The target is the terminase small subunit, and the sequence shown may be one domain of it.

Target sequence: MSFMQLKEGKELITARNKIEKDLKQQLKDKNLTSPIYEDRVNAYLYYWDMEQNLLRDINERGFYVEYDNGGGQKGTRKNDSALLLQKYTKQAMDILQFLSLKPPSEVKNTGSELHDPAL

Starting binder, a nanobody: QVQLVESGGGLVQAGGSLRLACIASGRTSETSGTAWFRQAPGKEREFVAAIGWDASNKYYGESVKGRFTISRDNAKNTVYLQMNRLKPEDTAVYFCAANKDRNGIPFFPEYYDFWGQGTQVTVSS

Folding the sequences together gives this model.
Amino acid sequence: MSFMQLKEGKELITARNKIEKDLKQQLKDKNLTSPIYEDRVNAYLYYWDMEQNLLRDINERGFYVEYDNGGGQKGTRKNDSALLLQKYTKQAMDILQFLSLKPPSEVKNTGSELHDPAL
Amino acid sequence: QVQLVESGGGLVQAGGSLRLACIASGRTSETSGTAWFRQAPGKEREFVAAIGWDASNKYYGESVKGRFTISRDNAKNTVYLQMNRLKPEDTAVYFCAANKDRNGIPFFPEYYDFWGQGTQVTVSS
């Protein structure tokens, strides 16, 4: 269940910095100067950070995980990370919609675009 | 209400390609995320790919990453799934789905409100 868009290390930091710079520049261009607007951008970045961690776990364990309740009852259940990811993604997009900001130019998970082997 | 119609399915040899389309009609301004799921006989529906309303968020299932590409054309209310290097394991009915939440992009079928009828994809070895 790997999402090809995962970023790590320097690439992740670079992507985060580009997003922050772009969103704050958009606030400036729209003349949105009250501190609440930057607070909302910071909240967006918080949710974005959480999304990266959740994507990493989904990549490792998948959308469904096994459980065993110790009494011979076994099964699968939804990975909580996948449920949380859909919630955090929604919160992040709601912030952009509230501020009327455009999503940053495609924030590429650079590895995922090149992951398709040059087959 | 929103209606979704899939097209582009068919029979193809392993290694081949198909392009599926999901065409939306009705009150499409009330939907945001569109996803593809697939169901092989005897199996549950499996997440394939999803795309956000503005195309900035795209997600792929592990078994299709690097081979499938999701895209959208909002002028045509259409979401595409380009399927390359197809394998017999890709054989399934492919369904497109959308939900009422403009910013929702769920990974599980029970969170989607609108579904197409499905289109059969068969990949022969």

The structures and binding effects described here are all computed, not measured, and would need laboratory experiments to confirm them.

## Mutant 1: F108M

Residues are numbered sequentially along each chain. The parent, meaning the best design so far, is the starting nanobody. Its F108 sits in CDR3, the third binding loop, and packs against F63, Y64, K78, A82 and L83 of the target. When comparing with the parent, does the F108M mutant have improved predicted binding to the target?

Prediction: No, binding declines, and by a wide margin. The model gives no reliable placement for M108, so its new contacts cannot be read. Methionine is also hydrophobic, so greasiness alone does not seem to be enough here. A likely reason is the loss of the flat aromatic ring, which the five target residues surround in the parent.

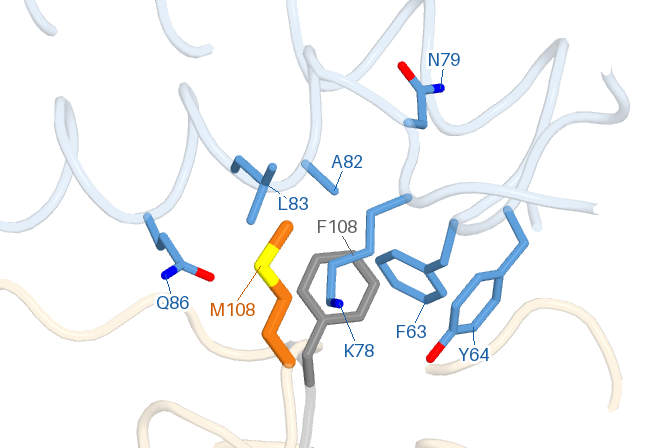
F108M, with the old side chain in gray, the new one in orange and target residues F63, Y64, K78, N79, A82, L83 and Q86 in blue; the mutant is laid onto the parent's pose. Throughout, dashed lines are the polar contacts of just the one model drawn; some don't hold up in repeat predictions, and the text doesn't count them.

## Mutant 2: E110D

The parent is still the starting nanobody. Its E110, in CDR3, packs against the target's K78 and forms a salt bridge with it. The change keeps the negative charge but shortens the side chain. Does the binder bind the target better with E110D?

Prediction: No, much worse. D110 still forms the salt bridge with K78, but the binder settles differently on the target. Elsewhere in CDR3, D101 loses its packing and salt bridge with the target's K90, and N103 loses its hydrogen bond to D94. The decline probably reflects those distant losses more than anything at K78 itself.

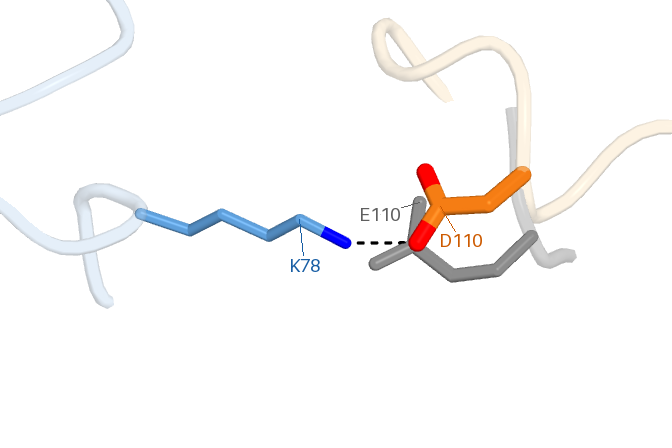
E110D, with the old side chain in gray, the new one in orange and target residue K78 in blue.

## Mutant 3: S56P/G104E/Y111F

Three changes are made together on the starting nanobody. S56, in CDR2, packs against the target's P103. G104, in CDR3, has no steady contact with the target. Y111, also in CDR3, packs against the target's L83. Predict the consequence of S56P/G104E/Y111F for target engagement.

Prediction: Probably stronger engagement, by a clear step. P56 still packs against P103, F111 still packs against L83, and E104 only grazes the target's Q86. The pose moves, and the binder's unchanged P106 now packs against Q86. Two of the three changes keep or add hydrophobic character beside hydrophobic target residues, which may help, but this mutant cannot show which change matters. It becomes the new parent.

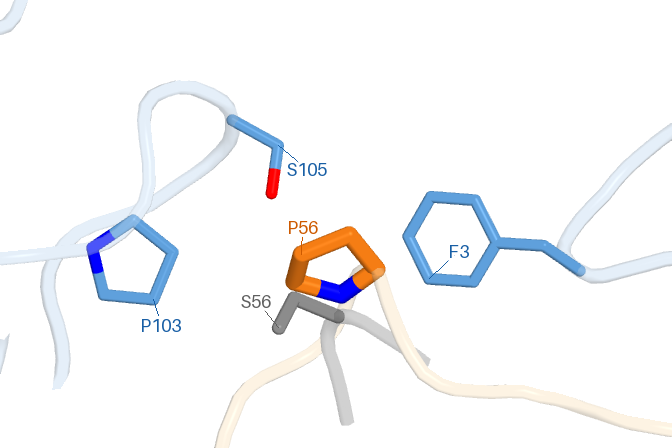
S56P, with the old side chain in gray, the new one in orange and target residues F3, P103 and S105 in blue; the old binder is laid onto the new pose.

## Mutant 4: P106I

In the new parent, P106 of CDR3 packs against the target's Q86. The change replaces the proline ring with a bulkier, branched hydrophobic side chain. Choose one label for P106I: beneficial, detrimental or neutral.

Prediction: Detrimental, and strongly so. The model does not settle on a dependable position for I106, so no replacement contact can be described. One possible reason is size: isoleucine is bulkier than proline, and its greasy surface has little to offer a polar glutamine.

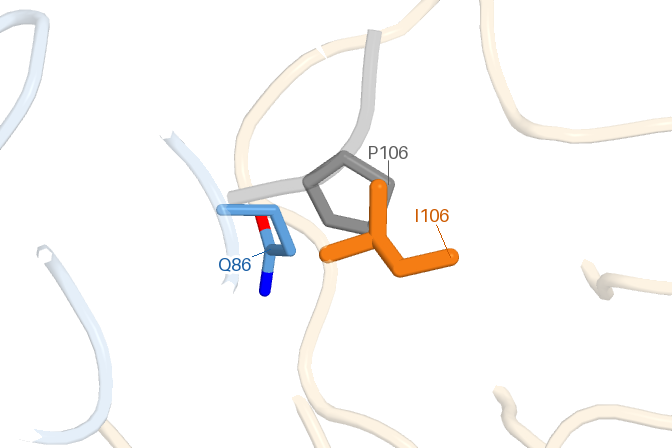
P106I, with the old side chain in gray, the new one in orange and target residue Q86 in blue.

## Mutant 5: P106E

The parent is unchanged, and P106 again starts out packed against the target's Q86. This time the replacement is long, flexible and negatively charged. True or false: with P106E, the binder is no longer predicted to bind the target as well as the parent.

Prediction: True, it binds far less well. The modelled position of E106 is too uncertain to read any contact from it. Glutamate is polar and could in principle suit a glutamine neighbor, so polarity alone does not rescue this position. Like isoleucine, it is larger than proline, and bulk may be the shared difficulty.

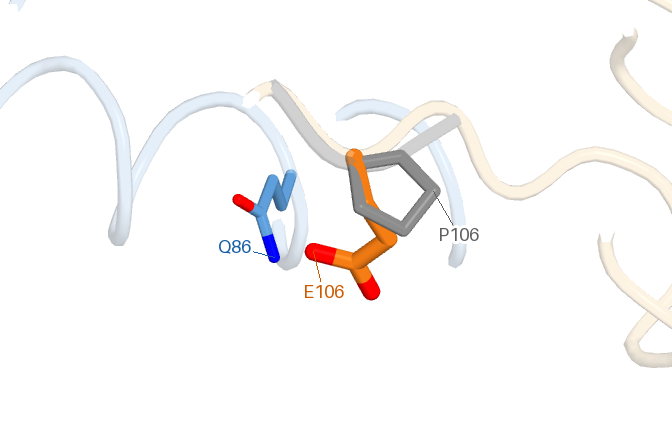
P106E, with the old side chain in gray, the new one in orange and target residue Q86 in blue; the mutant is laid onto the parent's pose.

## Mutant 6: F107M

In the same parent, F107 of CDR3 packs against F63, A82, L85 and Q86 of the target, and its backbone makes a hydrogen bond to Q86. The change swaps the aromatic ring for a slim, flexible hydrophobic chain. When comparing with the parent, is the F107M mutant's binding improved?

Prediction: No, binding is expected to decline sharply. No trustworthy arrangement emerges for M107, so the fate of its contacts is unknown. Methionine keeps the hydrophobic character but not the ring, which suggests that the aromatic shape matters here.

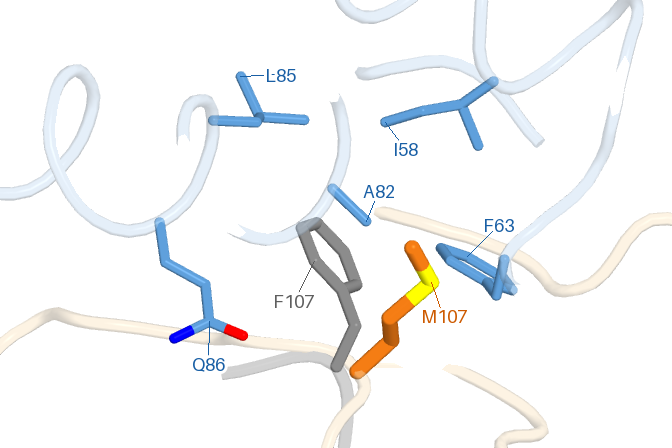
F107M, with the old side chain in gray, the new one in orange and target residues I58, F63, A82, L85 and Q86 in blue; the mutant is laid onto the parent's pose.

## Mutant 7: P56S

This change returns one CDR2 position to its starting residue while leaving E104 and F111 in place. In the parent, P56 packs against the target's P103. Does the binder bind the target better with P56S?

Prediction: No, much worse. The model cannot place S56 with confidence. Because only this residue differs from the parent, the comparison isolates it: with E104 and F111 present, proline is strongly preferred to serine. Serine is small and polar, so it probably offers the hydrophobic P103 less than proline does.

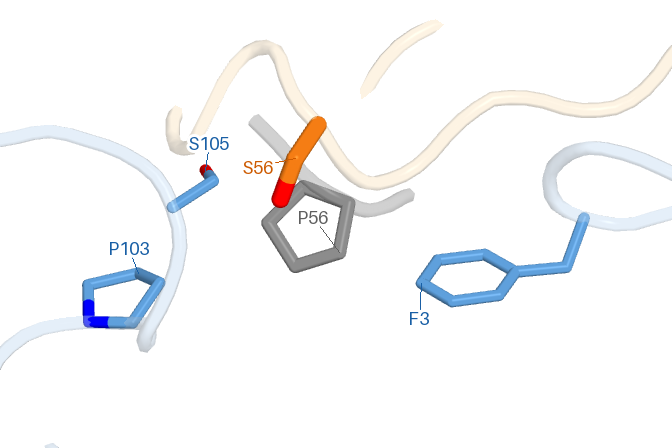
P56S, with the old side chain in gray, the new one in orange and target residues F3, P103 and S105 in blue; the mutant is laid onto the parent's pose.

## Mutant 8: D54F/D101E/I105T

Three changes are again made together. In the parent, D54 of CDR2 lightly touches the target's P103. In CDR3, D101 packs against K90 and forms a salt bridge with it, while I105 makes slight contact with the target's Q86 and T89. Predict the consequence of D54F/D101E/I105T for target engagement.

Prediction: Probably much weaker engagement. There are gains: F54 packs against the target's M93, and T105 packs against Q86 and hydrogen-bonds to it. But E101 has no steady contact with the target, although it keeps the negative charge, and the shifted pose costs N103 its packing on M93 and its hydrogen bonds to D94 and Q97. The lost polar contacts plausibly outweigh the gains, though no single change can be blamed.

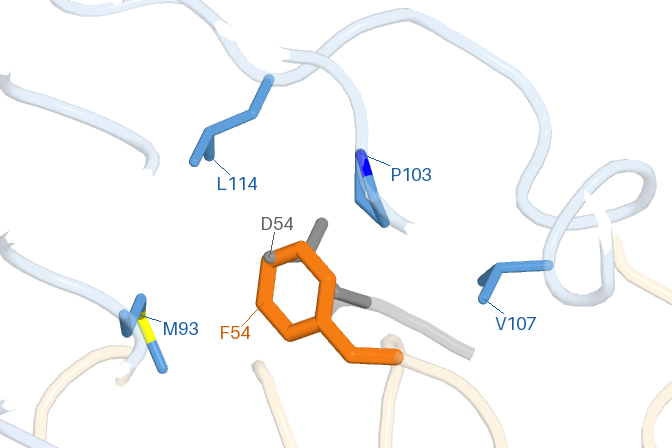
D54F, with the old side chain in gray, the new one in orange and target residues M93, P103, V107 and L114 in blue.

## Mutant 9: N103W

In the parent, N103 of CDR3 packs against the target's M93 and hydrogen-bonds to D94 and Q97. The change brings in a large aromatic side chain. Choose one label for N103W: beneficial, detrimental or neutral.

Prediction: Detrimental, by a large margin. W103 still packs against M93, but the hydrogen bonds to D94 and Q97 are gone. The pose also shifts, and the binder's F107 no longer packs against Q86. Tryptophan is mostly hydrophobic, so it probably cannot replace what asparagine offers two polar target residues.

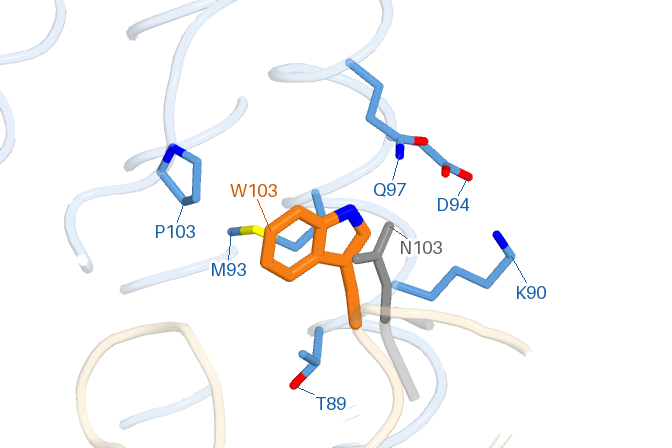
N103W, with the old side chain in gray, the new one in orange and target residues T89, K90, M93, D94, Q97 and P103 in blue.

## Mutant 10: N57L

The parent's N57, in CDR2, packs against the target's F3. The change replaces a polar side chain with a hydrophobic one. True or false: with N57L, the binder is no longer predicted to bind the target as well as the parent.

Prediction: False; it binds about as well. L57 leaves F3 and makes only light contact with the target's T89, M93 and V107. N103 gains packing on K90, while P106 and F107 lose their contacts with Q86, including F107's backbone hydrogen bond. Gains and losses may roughly cancel. With no predicted advantage, the change is not carried forward.

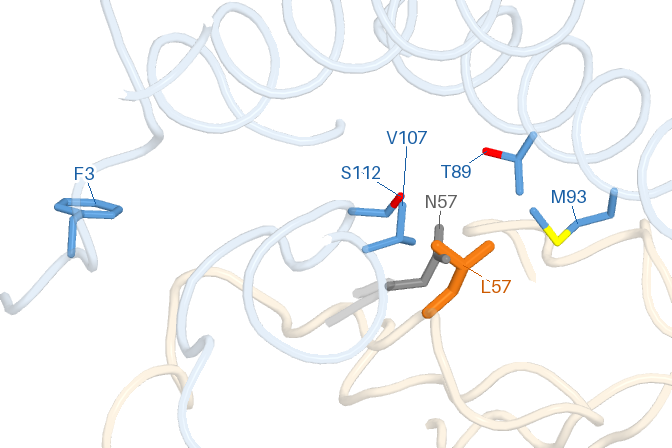
N57L, with the old side chain in gray, the new one in orange and target residues F3, T89, M93, V107 and S112 in blue.

## Mutant 11: F108E

The parent still carries F108 in CDR3, packed among the target's F63, Y64, K78, A82 and L83. The change introduces a negative charge. When comparing with the parent, does F108E improve binding to the target?

Prediction: No, binding falls steeply. E108 has no dependable modelled position. K78 might seem a welcoming partner for a negative charge, but most of the surroundings are hydrophobic or aromatic, and a charged side chain probably suits them poorly.

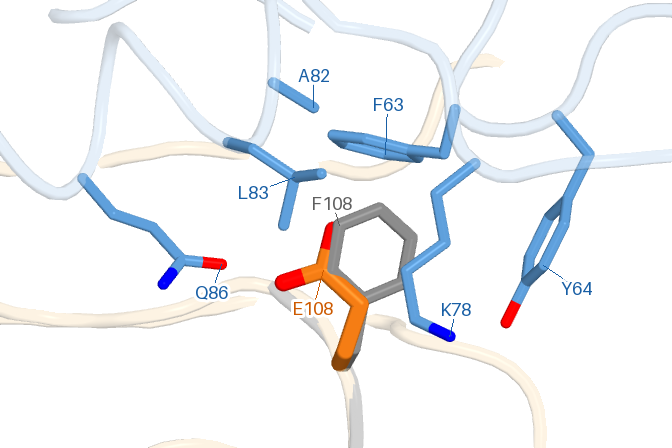
F108E, with the old side chain in gray, the new one in orange and target residues F63, Y64, K78, A82, L83 and Q86 in blue; the mutant is laid onto the parent's pose.

## Mutant 12: P106G

P106 of CDR3 packs against the target's Q86 in the parent. Glycine removes the side chain altogether. Does the binder bind the target better with P106G?

Prediction: Yes, clearly better. G106 just brushes Q86. The pose adjusts, and F111 of the binder now packs against Q86 instead of L83. Taken with the results for isoleucine and glutamate, this suggests that small size is favored at position 106, perhaps because it lets neighboring residues settle. The mutant becomes the new parent.

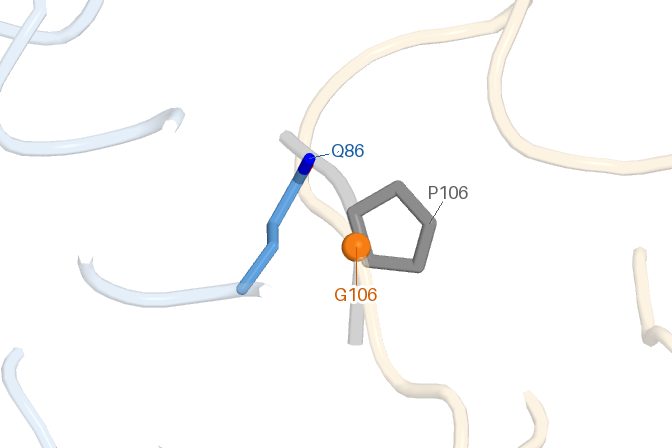
P106G, with the old side chain in gray, the new one in orange and target residue Q86 in blue.

## Mutant 13: E110D

This change has already been tried on the starting nanobody. The parent now also carries P56, E104, G106 and F111. Its E110, in CDR3, forms a salt bridge with the target's K78. Predict the consequence of E110D for target engagement in this new setting.

Prediction: Probably stronger engagement, by a clear step. D110 keeps the salt bridge with K78, as it did before. This time the accompanying shift in pose adds a contact, with Y59 of CDR2 packing against the target's F3. The same change therefore has opposite predicted effects in two backgrounds, and the difference seems to lie in how the rest of the binder settles. The mutant becomes the new parent.

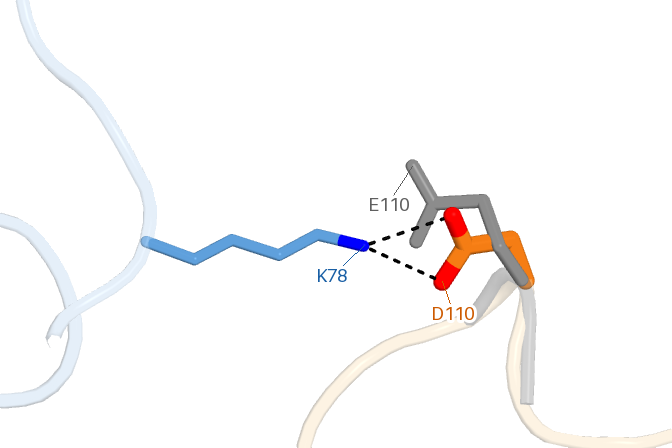
E110D, with the old side chain in gray, the new one in orange and target residue K78 in blue.

## Mutant 14: F108R

In the new parent, F108 of CDR3 keeps its packing against the target's F63, Y64, K78, A82 and L83. The change introduces a long, positively charged side chain. Choose one label for F108R: beneficial, detrimental or neutral.

Prediction: Detrimental, and severely so. The model offers no firm position for R108. Arginine brings a positive charge close to the positively charged K78 and into largely hydrophobic surroundings, and either could explain the decline.

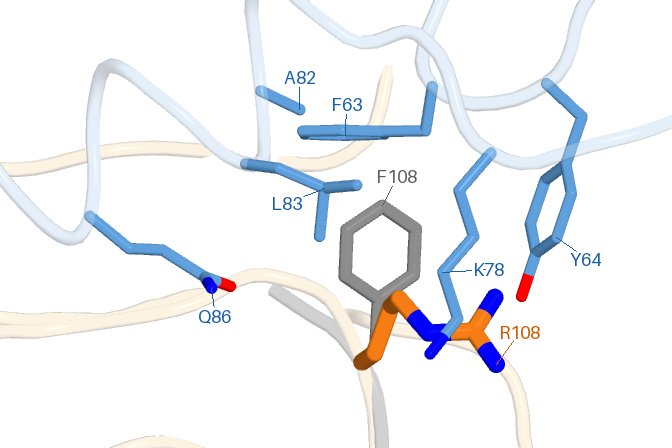
F108R, with the old side chain in gray, the new one in orange and target residues F63, Y64, K78, A82, L83 and Q86 in blue; the mutant is laid onto the parent's pose.

## Mutant 15: Y59F/N103G/F107A

Three changes are made together. In the parent, Y59 of CDR2 packs against the target's F3 and L55. In CDR3, N103 packs against M93 and hydrogen-bonds to D94 and Q97, while F107 packs against F3, F63, L85 and Q86 and makes a backbone hydrogen bond to Q86. True or false: with Y59F/N103G/F107A, the binder is no longer predicted to bind the target as well as the parent.

Prediction: True, it binds far less well. None of the three new residues has a reliable modelled position. N103G and F107A both strip away side chains that touch the target, which probably contributes, but the separate effects cannot be told apart.

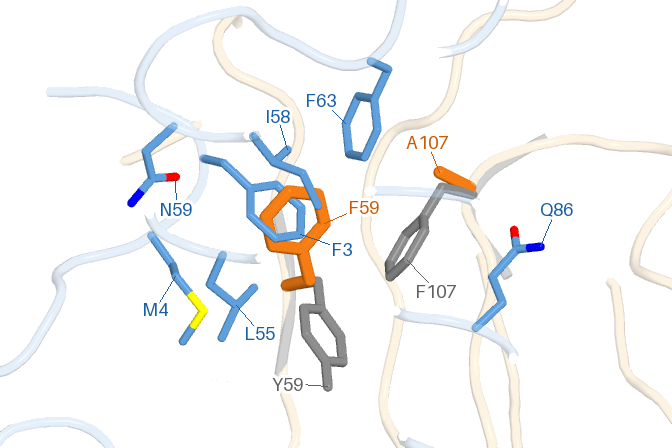
Y59F and F107A, with the old side chains in gray, the new ones in orange and target residues F3, M4, L55, I58, N59, F63 and Q86 in blue; the mutant is laid onto the parent's pose.

## The final design

The best design overall is the parent of the last mutant. It carries S56P, G104E, P106G, E110D and Y111F, and is predicted to bind far better than the starting nanobody.

Final binder: QVQLVESGGGLVQAGGSLRLACIASGRTSETSGTAWFRQAPGKEREFVAAIGWDAPNKYYGESVKGRFTISRDNAKNTVYLQMNRLKPEDTAVYFCAANKDRNEIGFFPDFYDFWGQGTQVTVSS

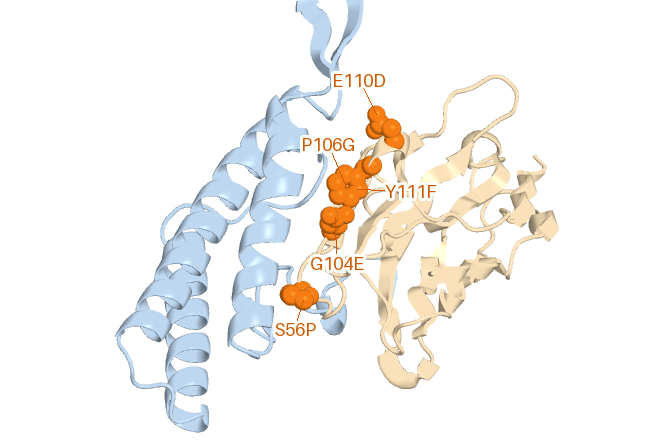
The whole final complex, with the target in pale blue, the binder in pale orange and the side chains that differ from the start as orange spheres.

## What this target wants from a binder

The predictions favor an aromatic core in CDR3. Position 108 calls for phenylalanine among the target's F63, Y64, K78, A82 and L83; methionine, glutamate and arginine all fare far worse there. Position 107 also favors phenylalanine over methionine, and alanine appears only in a poor combination.

Around that core, polar partners matter. N103 suits the target's M93, D94 and Q97, and tryptophan is a poor substitute. An acid at 110 pairs with K78, but whether aspartate beats glutamate depends on the rest of the binder. D101 pairs with K90 in the final model; glutamate there loses the contact, though it was tried only alongside other changes.

Position 106, near Q86, favors glycine over proline, and both over isoleucine or glutamate. In CDR2, position 56 favors proline over serine beside P103, at least once E104 and F111 are present, while position 57 accepts asparagine or leucine about equally. The separate value of E104 and F111 remains unknown. F47, packed on F63, and K65, which touches M1 to M4, also contribute contacts in the final model, but neither was varied.

The main things to avoid are charge at 108, loss of the ring at 107 or 108, bulk at 106, and the assumption that a change will act the same way in every background.